A lone tryptophan sits on a helix at the centre of this site, with hydrophobic side chains and glutamates nearby and loops at the edges. The target was an HTH merR-type domain-containing protein from Bilophila, possibly a single domain of it, and the binder was a nanobody (VHH).

Target sequence: MNARTYRGYTLSEAQSELQVWKAAKRYAAVGKSYTVGTRSLTRYDLGEINREIAFFSDIVDTLGGASRGPVRVQGVVIR

Starting nanobody: QVQLVESGGGLVQAGGSLRLSCAASESISDFINMGWFRQAPGPEREFVATIVLVFGFTYYRNSVKGRFTISRDNAKNTVYLQMNNMKPEDTAVYYCAASNSLKSSRAEYYDYWGQGTQVTVSS

Computed backbone of the complex, before any changes:
């Protein structure tokens, strides 16, 4: 049985990517530039970072919402 | 020209430990990511671990969490993979990779690759 994917990612892959992009947003939002020895974060503006967060968030929501759910108890409301 | 050279592969008994090294010909602070992939017989290189060098974050394939640790030494331009409690399923050629992208979970995101080092775990 193949692992479930959405847009080419498994849940685990998308969760890992989402963590990285959220960290990038935190550094970008406080105006930090890690340009000393690494010019790499200056190549990603906040718009790009937000688009990647949205992309991986959608994958996580889609695959996480479709994961094996709890057994539903039918016909009983516990108050 | 960026060169990555893996070392430290070999034969290890199940339950044993092995430490891989990946030496870069240039400063590793020039990359966003460095990581390890592995290939058992089959078509695809499997993600093992990555270190997001600009943040110092690490993340791992689920099957190696708690057993493997990726780390770096900037002064030596080297990234390490400490592999503990090894299992026969860990047998593969291990590749070091580096990229200038924050995307890190898939082999196609990496621009530079080493030639690989064989790791064999006997039962």
């Amino acid at each position: 049985m193949n692992a479930r994917t959405y847009r080419g990612y498994t849940l685990s892959e998308a969760q890992s990517e989402l963590q990285v992009w959220k960290a990038a947003k935190r550094y970008a939002a406080v105006g930090k530039s890690y340009t000393v020895g690494t010019r790499s974060l200056t190549r990603y503006d906040l718009g790009e970072i937000n688009r990647e967060i949205a992309f991986f968030s959608d994958i996580v929501d889609t695959l996480g919402g479709a994961s094996r759910g709890p057994v539903r108890v039918q016909g009983v409301v516990i108050r | 020209q960026v060169q990555l050279v893996e070392s430290g592969g070999g034969l290890v008994q199940a339950g044993g430990s092995l430490r891989l090294s990946c030496a870069a010909s240039e400063s590793i602070s020039d990359f966003i990511n460095m990581g390890w992939f592995r290939q058992a017989p089959g078509p695809e290189r499997e993600f093992v671990a990555t270190i997001v060098l600009v943040f110092g974050f690490t993340y791992y394939r689920n099957s190696v969490k708690g057993r493997f640790t990726i780390s770096r030494d900037n002064a030596k331009n080297t990234v390490y993979l400490q592999m503990n409690n090894m299992k026969p399923e860990d047998t593969a050629v291990y590749y070091c990779a580096a990229s200038n992208s924050l995307k890190s979970s898939r082999a196609e995101y990496y621009d530079y690759w080493g030639q690989g080092t064989q790791v064999t775990v006997s039962s």

Every structure and every effect on binding described here was computed, and none was measured. Residues are numbered sequentially along each chain, not by an antibody scheme. Each candidate was made by editing the parent, the best nanobody up to that point, and was compared with it.

## Candidate 1: S29→N and S101→D

S29 in CDR1 grazed target G37, and S101 in CDR3 grazed target R43 and Y44. With these edits, predicted binding stayed about where it was, and the parent was kept. N29 packed on target V36, while D101 only brushed target Y44. Binder V54 also gained target V36, but binder I32 lost target S40. These peripheral changes may have offset one another.

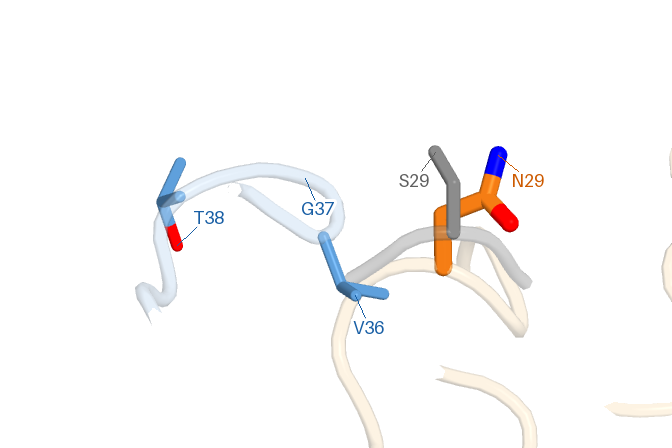
S29→N beside target V36, G37 and T38, with the old side chain in gray, the new one in orange and target residues in blue. In every panel, a dashed line is a polar contact in that particular model; the text goes by what most predictions agree on, which may be fewer bonds.

## Candidate 2: F55→I and K103→W

Binder F55 in CDR2 packed on target A23, A24, Y27 and L41. K103 in CDR3 lay against target W21 and formed a salt bridge with target E52. With both edits included, the nanobody was predicted to underperform the parent. It could not be placed confidently on the target. Losing either the broad aromatic ring or the positive charge could have been responsible.

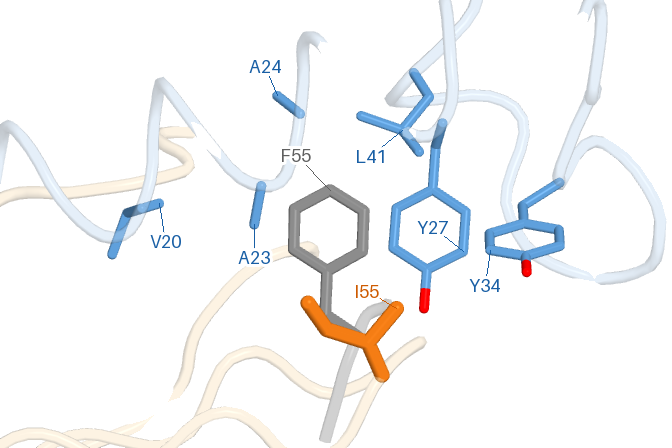
F55→I laid onto the parent's pose, near target V20, A23, A24, Y27 and L41.

## Candidate 3: N100→L

N100 in CDR3 made a backbone hydrogen bond to target R43. For this candidate, the computed strength of binding was about unchanged, and the parent stood. L100 had no stable contact. Binder I32 shifted from target S40 to L41, while binder F55 and L102 lost target L41. The bond to R43 appeared dispensable.

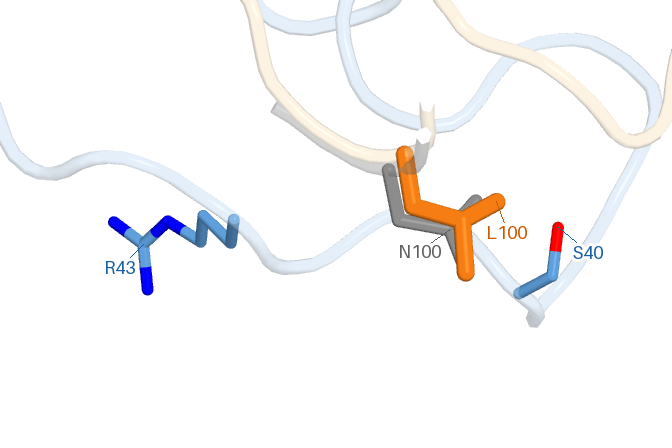
N100→L near target S40 and R43.

## Candidate 4: I32→L and K103→R

I32 in CDR1 packed on target S40, and K103 contacted target W21 and E52. The pair gave a predicted gain in affinity and became the parent. L32 reached target Y44 as well as S40. R103 kept the lysine's contacts, added packing on target E17 and F56, and hydrogen-bonded to target Y9. Arginine's flat guanidinium group can lie against aromatic rings while donating hydrogen bonds, which plausibly suited this pocket, although this comparison did not separate the edits.

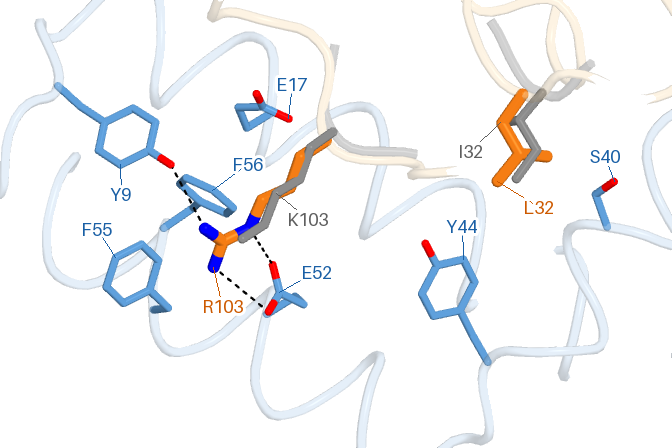
K103→R and I32→L among target Y9, E17, S40, Y44, E52, F55 and F56.

## Candidate 5: S29→L and R103→K

S29 lightly touched target V36 and G37, while R103 engaged target Y9, E17, W21, E52 and F56. Relative to the parent, this candidate was predicted to bind far worse. No reliable binding pose emerged, so the loss could not be traced to particular contacts or to either edit.

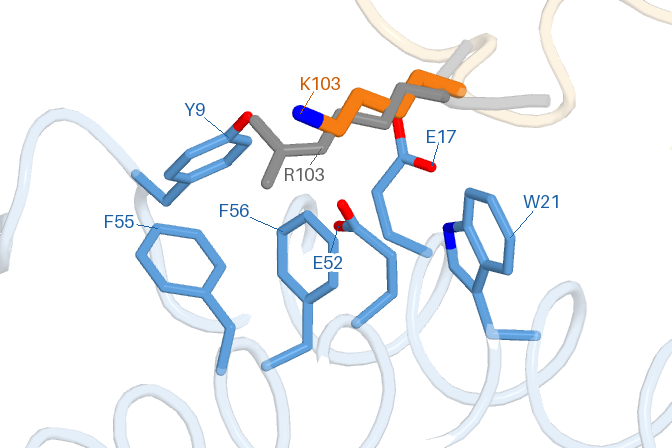
R103→K near target Y9, E17, W21, E52 and F56.

## Candidate 6: R103→K

Here only R103 was edited, in its acidic and aromatic pocket around target W21 and E52. Modelled binding got worse. K103 kept the salt bridge to target E52 but none of the other contacts, suggesting that charge supplied only part of arginine's value. The drop was smaller than in candidate 5, so S29→L had probably added to that loss.

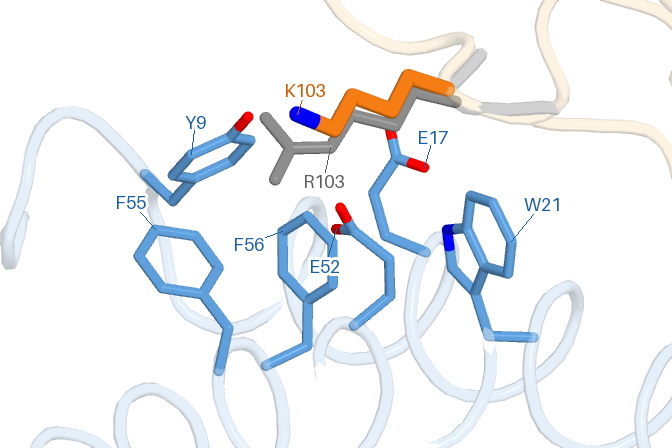
R103→K on its own, with target Y9, E17, W21, E52 and F56.

## Candidate 7: V54→A

V54 in CDR2 packed on target G37 and L41. With alanine there, the nanobody was expected to bind less well than the parent. A54 merely skimmed target V36. A single methyl group was probably too short to fill the space against the target's loop and L41.

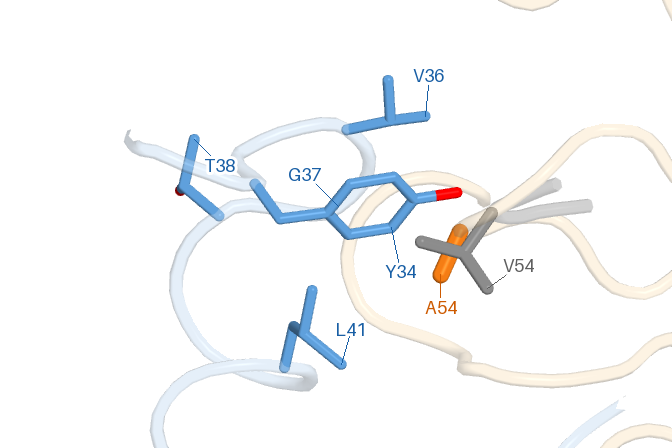
V54→A beside target V36, G37, T38 and L41.

## Candidate 8: R103→G

This edit removed the side chain that linked target Y9, E17, W21, E52 and F56. The predicted strength of binding shrank sharply, and the complex had no dependable pose. Glycine offers neither charge nor packing surface and may also have loosened CDR3, consistent with a larger loss than lysine caused.

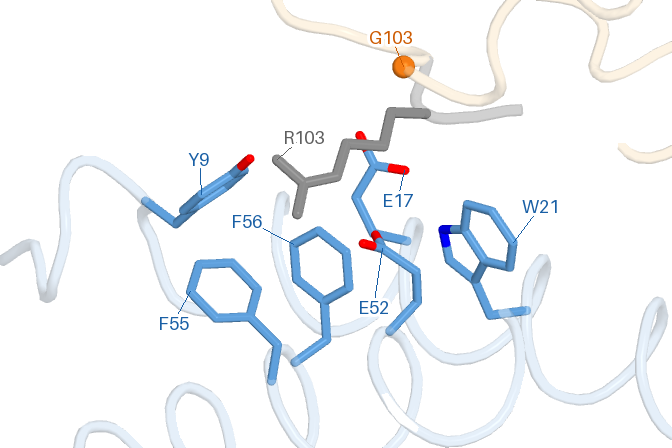
R103→G laid onto the parent's pose, near target Y9, E17, W21, E52 and F56.

## Candidate 9: D30→N and L32→I

In CDR1, D30 made a backbone hydrogen bond to target S40, and L32 packed on target S40 and Y44. The edits brought a predicted loss of affinity. N30 only skirted target V36 through R39, and I32 made glancing contact with target V36, L41 and Y44. Binder N100 gained target R39, while binder Y59 lost its packing on target Q19. CDR1 seemed to have lost its seat on S40, through either edit or both.

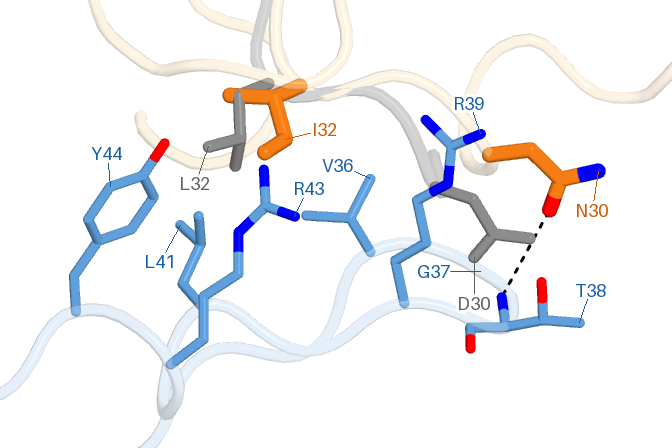
L32→I and D30→N near target V36, G37, T38, R39, L41 and Y44.

## Candidate 10: F57→T and R103→Y

F57 in CDR2 covered target Q19, V20 and A23, and R103 occupied the pocket by target W21 and E52. Compared with the parent, computed binding was much weaker, and the pose was too uncertain to interpret. Tyrosine could not replace the salt bridge and threonine offered less hydrophobic surface, but their shares of the loss were unknown.

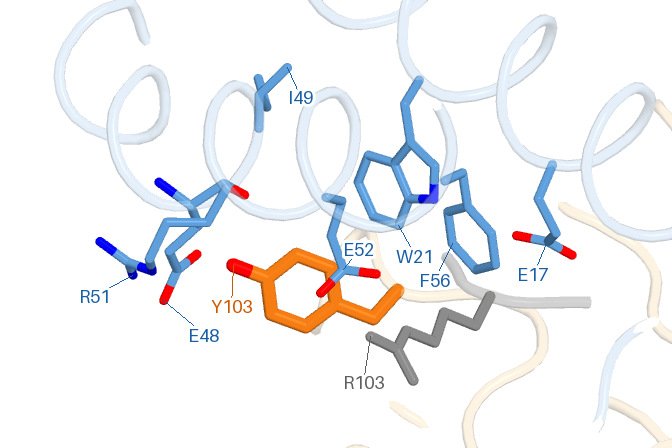
R103→Y near target E17, W21, E48, E52 and F56.

## Candidate 11: N100→Y

N100 again began with its backbone hydrogen bond to target R43. With tyrosine in its place, predicted binding remained about level, and the edit was not carried forward. Y100 touched target S40, R43 and Y44 only lightly. As with leucine, the larger side chain found little to pack on, suggesting a tolerant position.

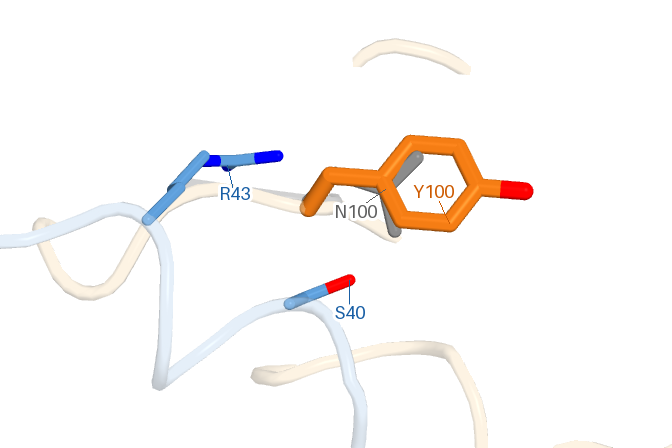
N100→Y near target S40 and R43.

## Candidate 12: V54→L and S104→A

V54 rested on target G37 and L41, and S104 in CDR3 made a backbone hydrogen bond to target E17. Carrying both edits, the nanobody was predicted to fall short of the parent. A104 kept the backbone bond, but L54 retained only target L41. Packing was also lost between binder F55 and target L41, binder Y59 and target Q19, and binder S105 and target E13. The longer leucine may have displaced CDR2, though neither edit was tested alone.

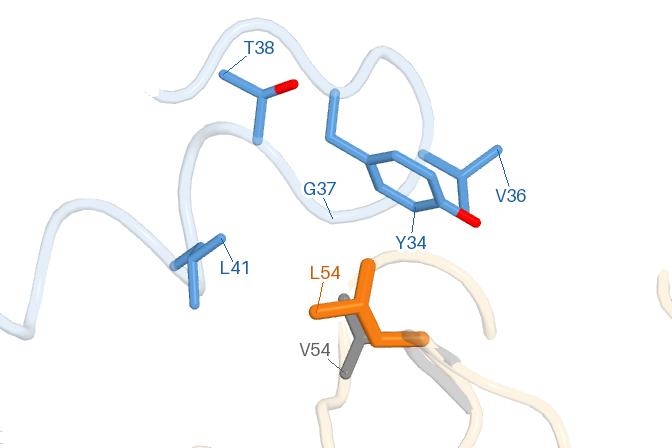
V54→L beside target V36, G37, T38 and L41.

## Candidate 13: Y59→I

Y59 in CDR2 packed on target S16, Q19 and V20 and hydrogen-bonded to Q19. For this candidate, the modelled strength of binding declined. I59 reached only target S16. Binder R103 gained the target's F55, but binder S105 lost its packing on target E17. Isoleucine probably lacked the reach and the hydroxyl suited to this partly polar stretch of helix.

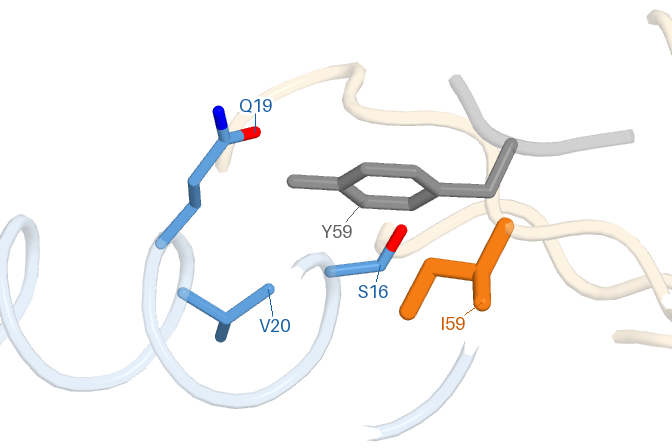
Y59→I against target S16, Q19 and V20.

## Candidate 14: S104→F

S104 contacted the target only through its backbone hydrogen bond to E17. The edit produced a predicted affinity gain, and the candidate became the parent. F104 preserved that bond and packed on target S16, E17 and V20. The ring probably covered helix surface that serine had left unused, while the main chain went on supplying the polar contact.

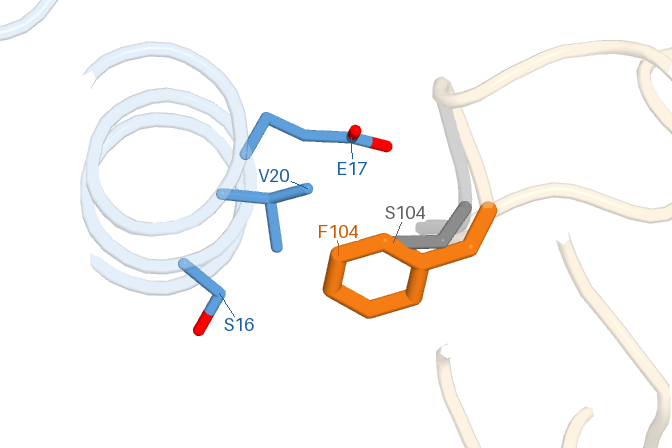
S104→F against target S16, E17 and V20.

## Candidate 15: S101→D and L102→Y

S101 brushed target Y44. Its CDR3 neighbour L102 packed on target V20, W21, L41 and Y44 and made a backbone hydrogen bond to Y44. Against the parent, this candidate was expected to bind far more weakly. D101 hydrogen-bonded to target Y44, and Y102 gained target A24 but lost L41 and the backbone bond. Binder L32 lost target Y44, and binder R103 lost its salt bridge to target E52. Because D101 had been tolerated in candidate 1, crowding by tyrosine seemed the likelier cause, though it was not isolated.

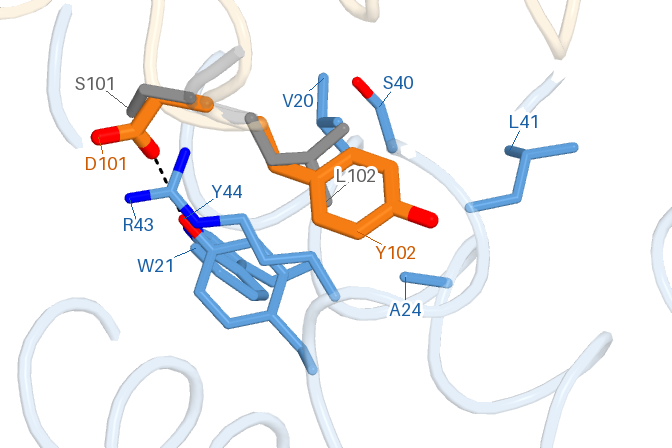
L102→Y and S101→D among target V20, W21, A24, L41, R43 and Y44.

## Candidate 16: N100→L and R106→K

N100 had its backbone bond to target R43. R106 in CDR3 packed on target Y9 and hydrogen-bonded to the backbone of target G8. With these edits, predicted binding got better, and both passed into the new parent. L100 only grazed target Y44. K106 kept the arginine's contacts and formed a salt bridge with target E13, which R106 had made in the starting design but not in the parent. Binder S29 also gained a main-chain hydrogen bond with target G37. The restored bridge may have helped, since N100→L had been neutral earlier, but lysine was never tested alone.

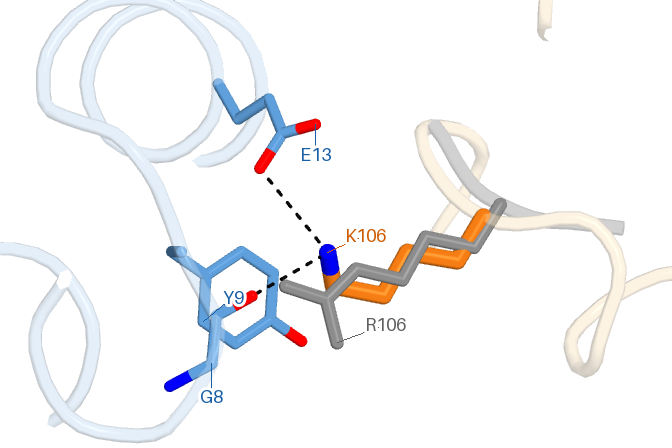
R106→K beside target G8, Y9 and E13.

## Candidate 17: F55→D and S105→Q

Binder F55 packed on target V20, A23, A24, Y27 and L41. S105 in CDR3 lay against target E13 and E17, hydrogen-bonding to E17 through both backbone and side chain. With these edits included, the nanobody was predicted to trail the parent by a wide margin. D55 retained only target Y27, and Q105 gained target Y9 but lost the side-chain bond to E17. Binder V54 lost target G37, binder F57 lost target A23, and binder Y59 lost its hydrogen bond to target Q19. A charge on the hydrophobic patch plausibly unsettled CDR2, although glutamine may have contributed.

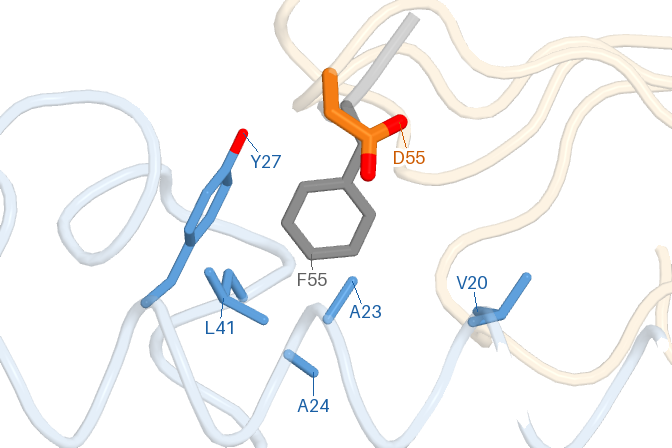
F55→D near target V20, A23, A24, Y27 and L41.

## The final design and what the predictions favored

Candidate 16 was the best overall, carrying I32→L, N100→L, K103→R, S104→F and R106→K. It was predicted to bind far better than the starting nanobody, with a confidently modelled interface.

Final nanobody: QVQLVESGGGLVQAGGSLRLSCAASESISDFLNMGWFRQAPGPEREFVATIVLVFGFTYYRNSVKGRFTISRDNAKNTVYLQMNNMKPEDTAVYYCAASLSLRFSKAEYYDYWGQGTQVTVSS

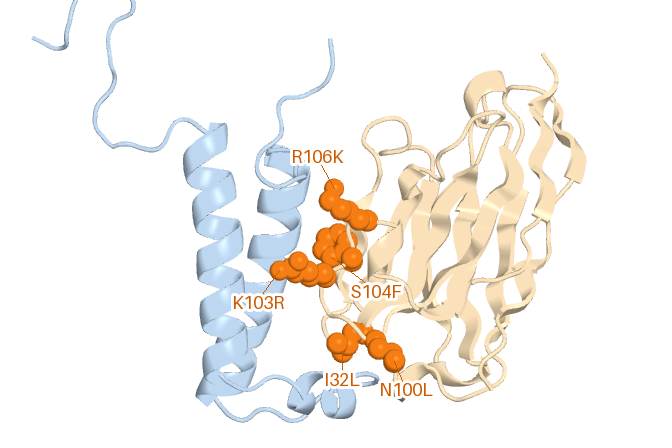
The final complex, with the target in pale blue, the binder in pale orange and side chains that differ from the start as orange spheres.

The predictions favored a CDR3 that combined positive charge with close packing. Arginine at binder position 103 suited the pocket formed by target Y9, W21, E52, F55 and F56, and phenylalanine at 104 covered target S16, E17 and V20. Both preferences were supported by single edits. The best design also placed binder L102 against target V20, W21 and Y44, binder S105 on target E17, and binder K106 by target G8, Y9 and E13.

In CDR2, the predictions favored valine at 54 against target G37 and L41, and tyrosine at 59 to pack on and hydrogen-bond with target Q19. Evidence from paired edits supported keeping phenylalanine at 55 on the hydrophobic patch around target A23, A24 and Y27, and more weakly at 57. It also supported D30 and L32 in CDR1, against target S40. Binder position 100 tolerated quite different side chains.

The clearest changes to avoid were lysine or glycine at binder position 103, alanine at 54 and isoleucine at 59. Aspartate or isoleucine at 55, tyrosine at 102 or 103, and leucine at 29 or 54 were also suspect, although each was tried only alongside another edit.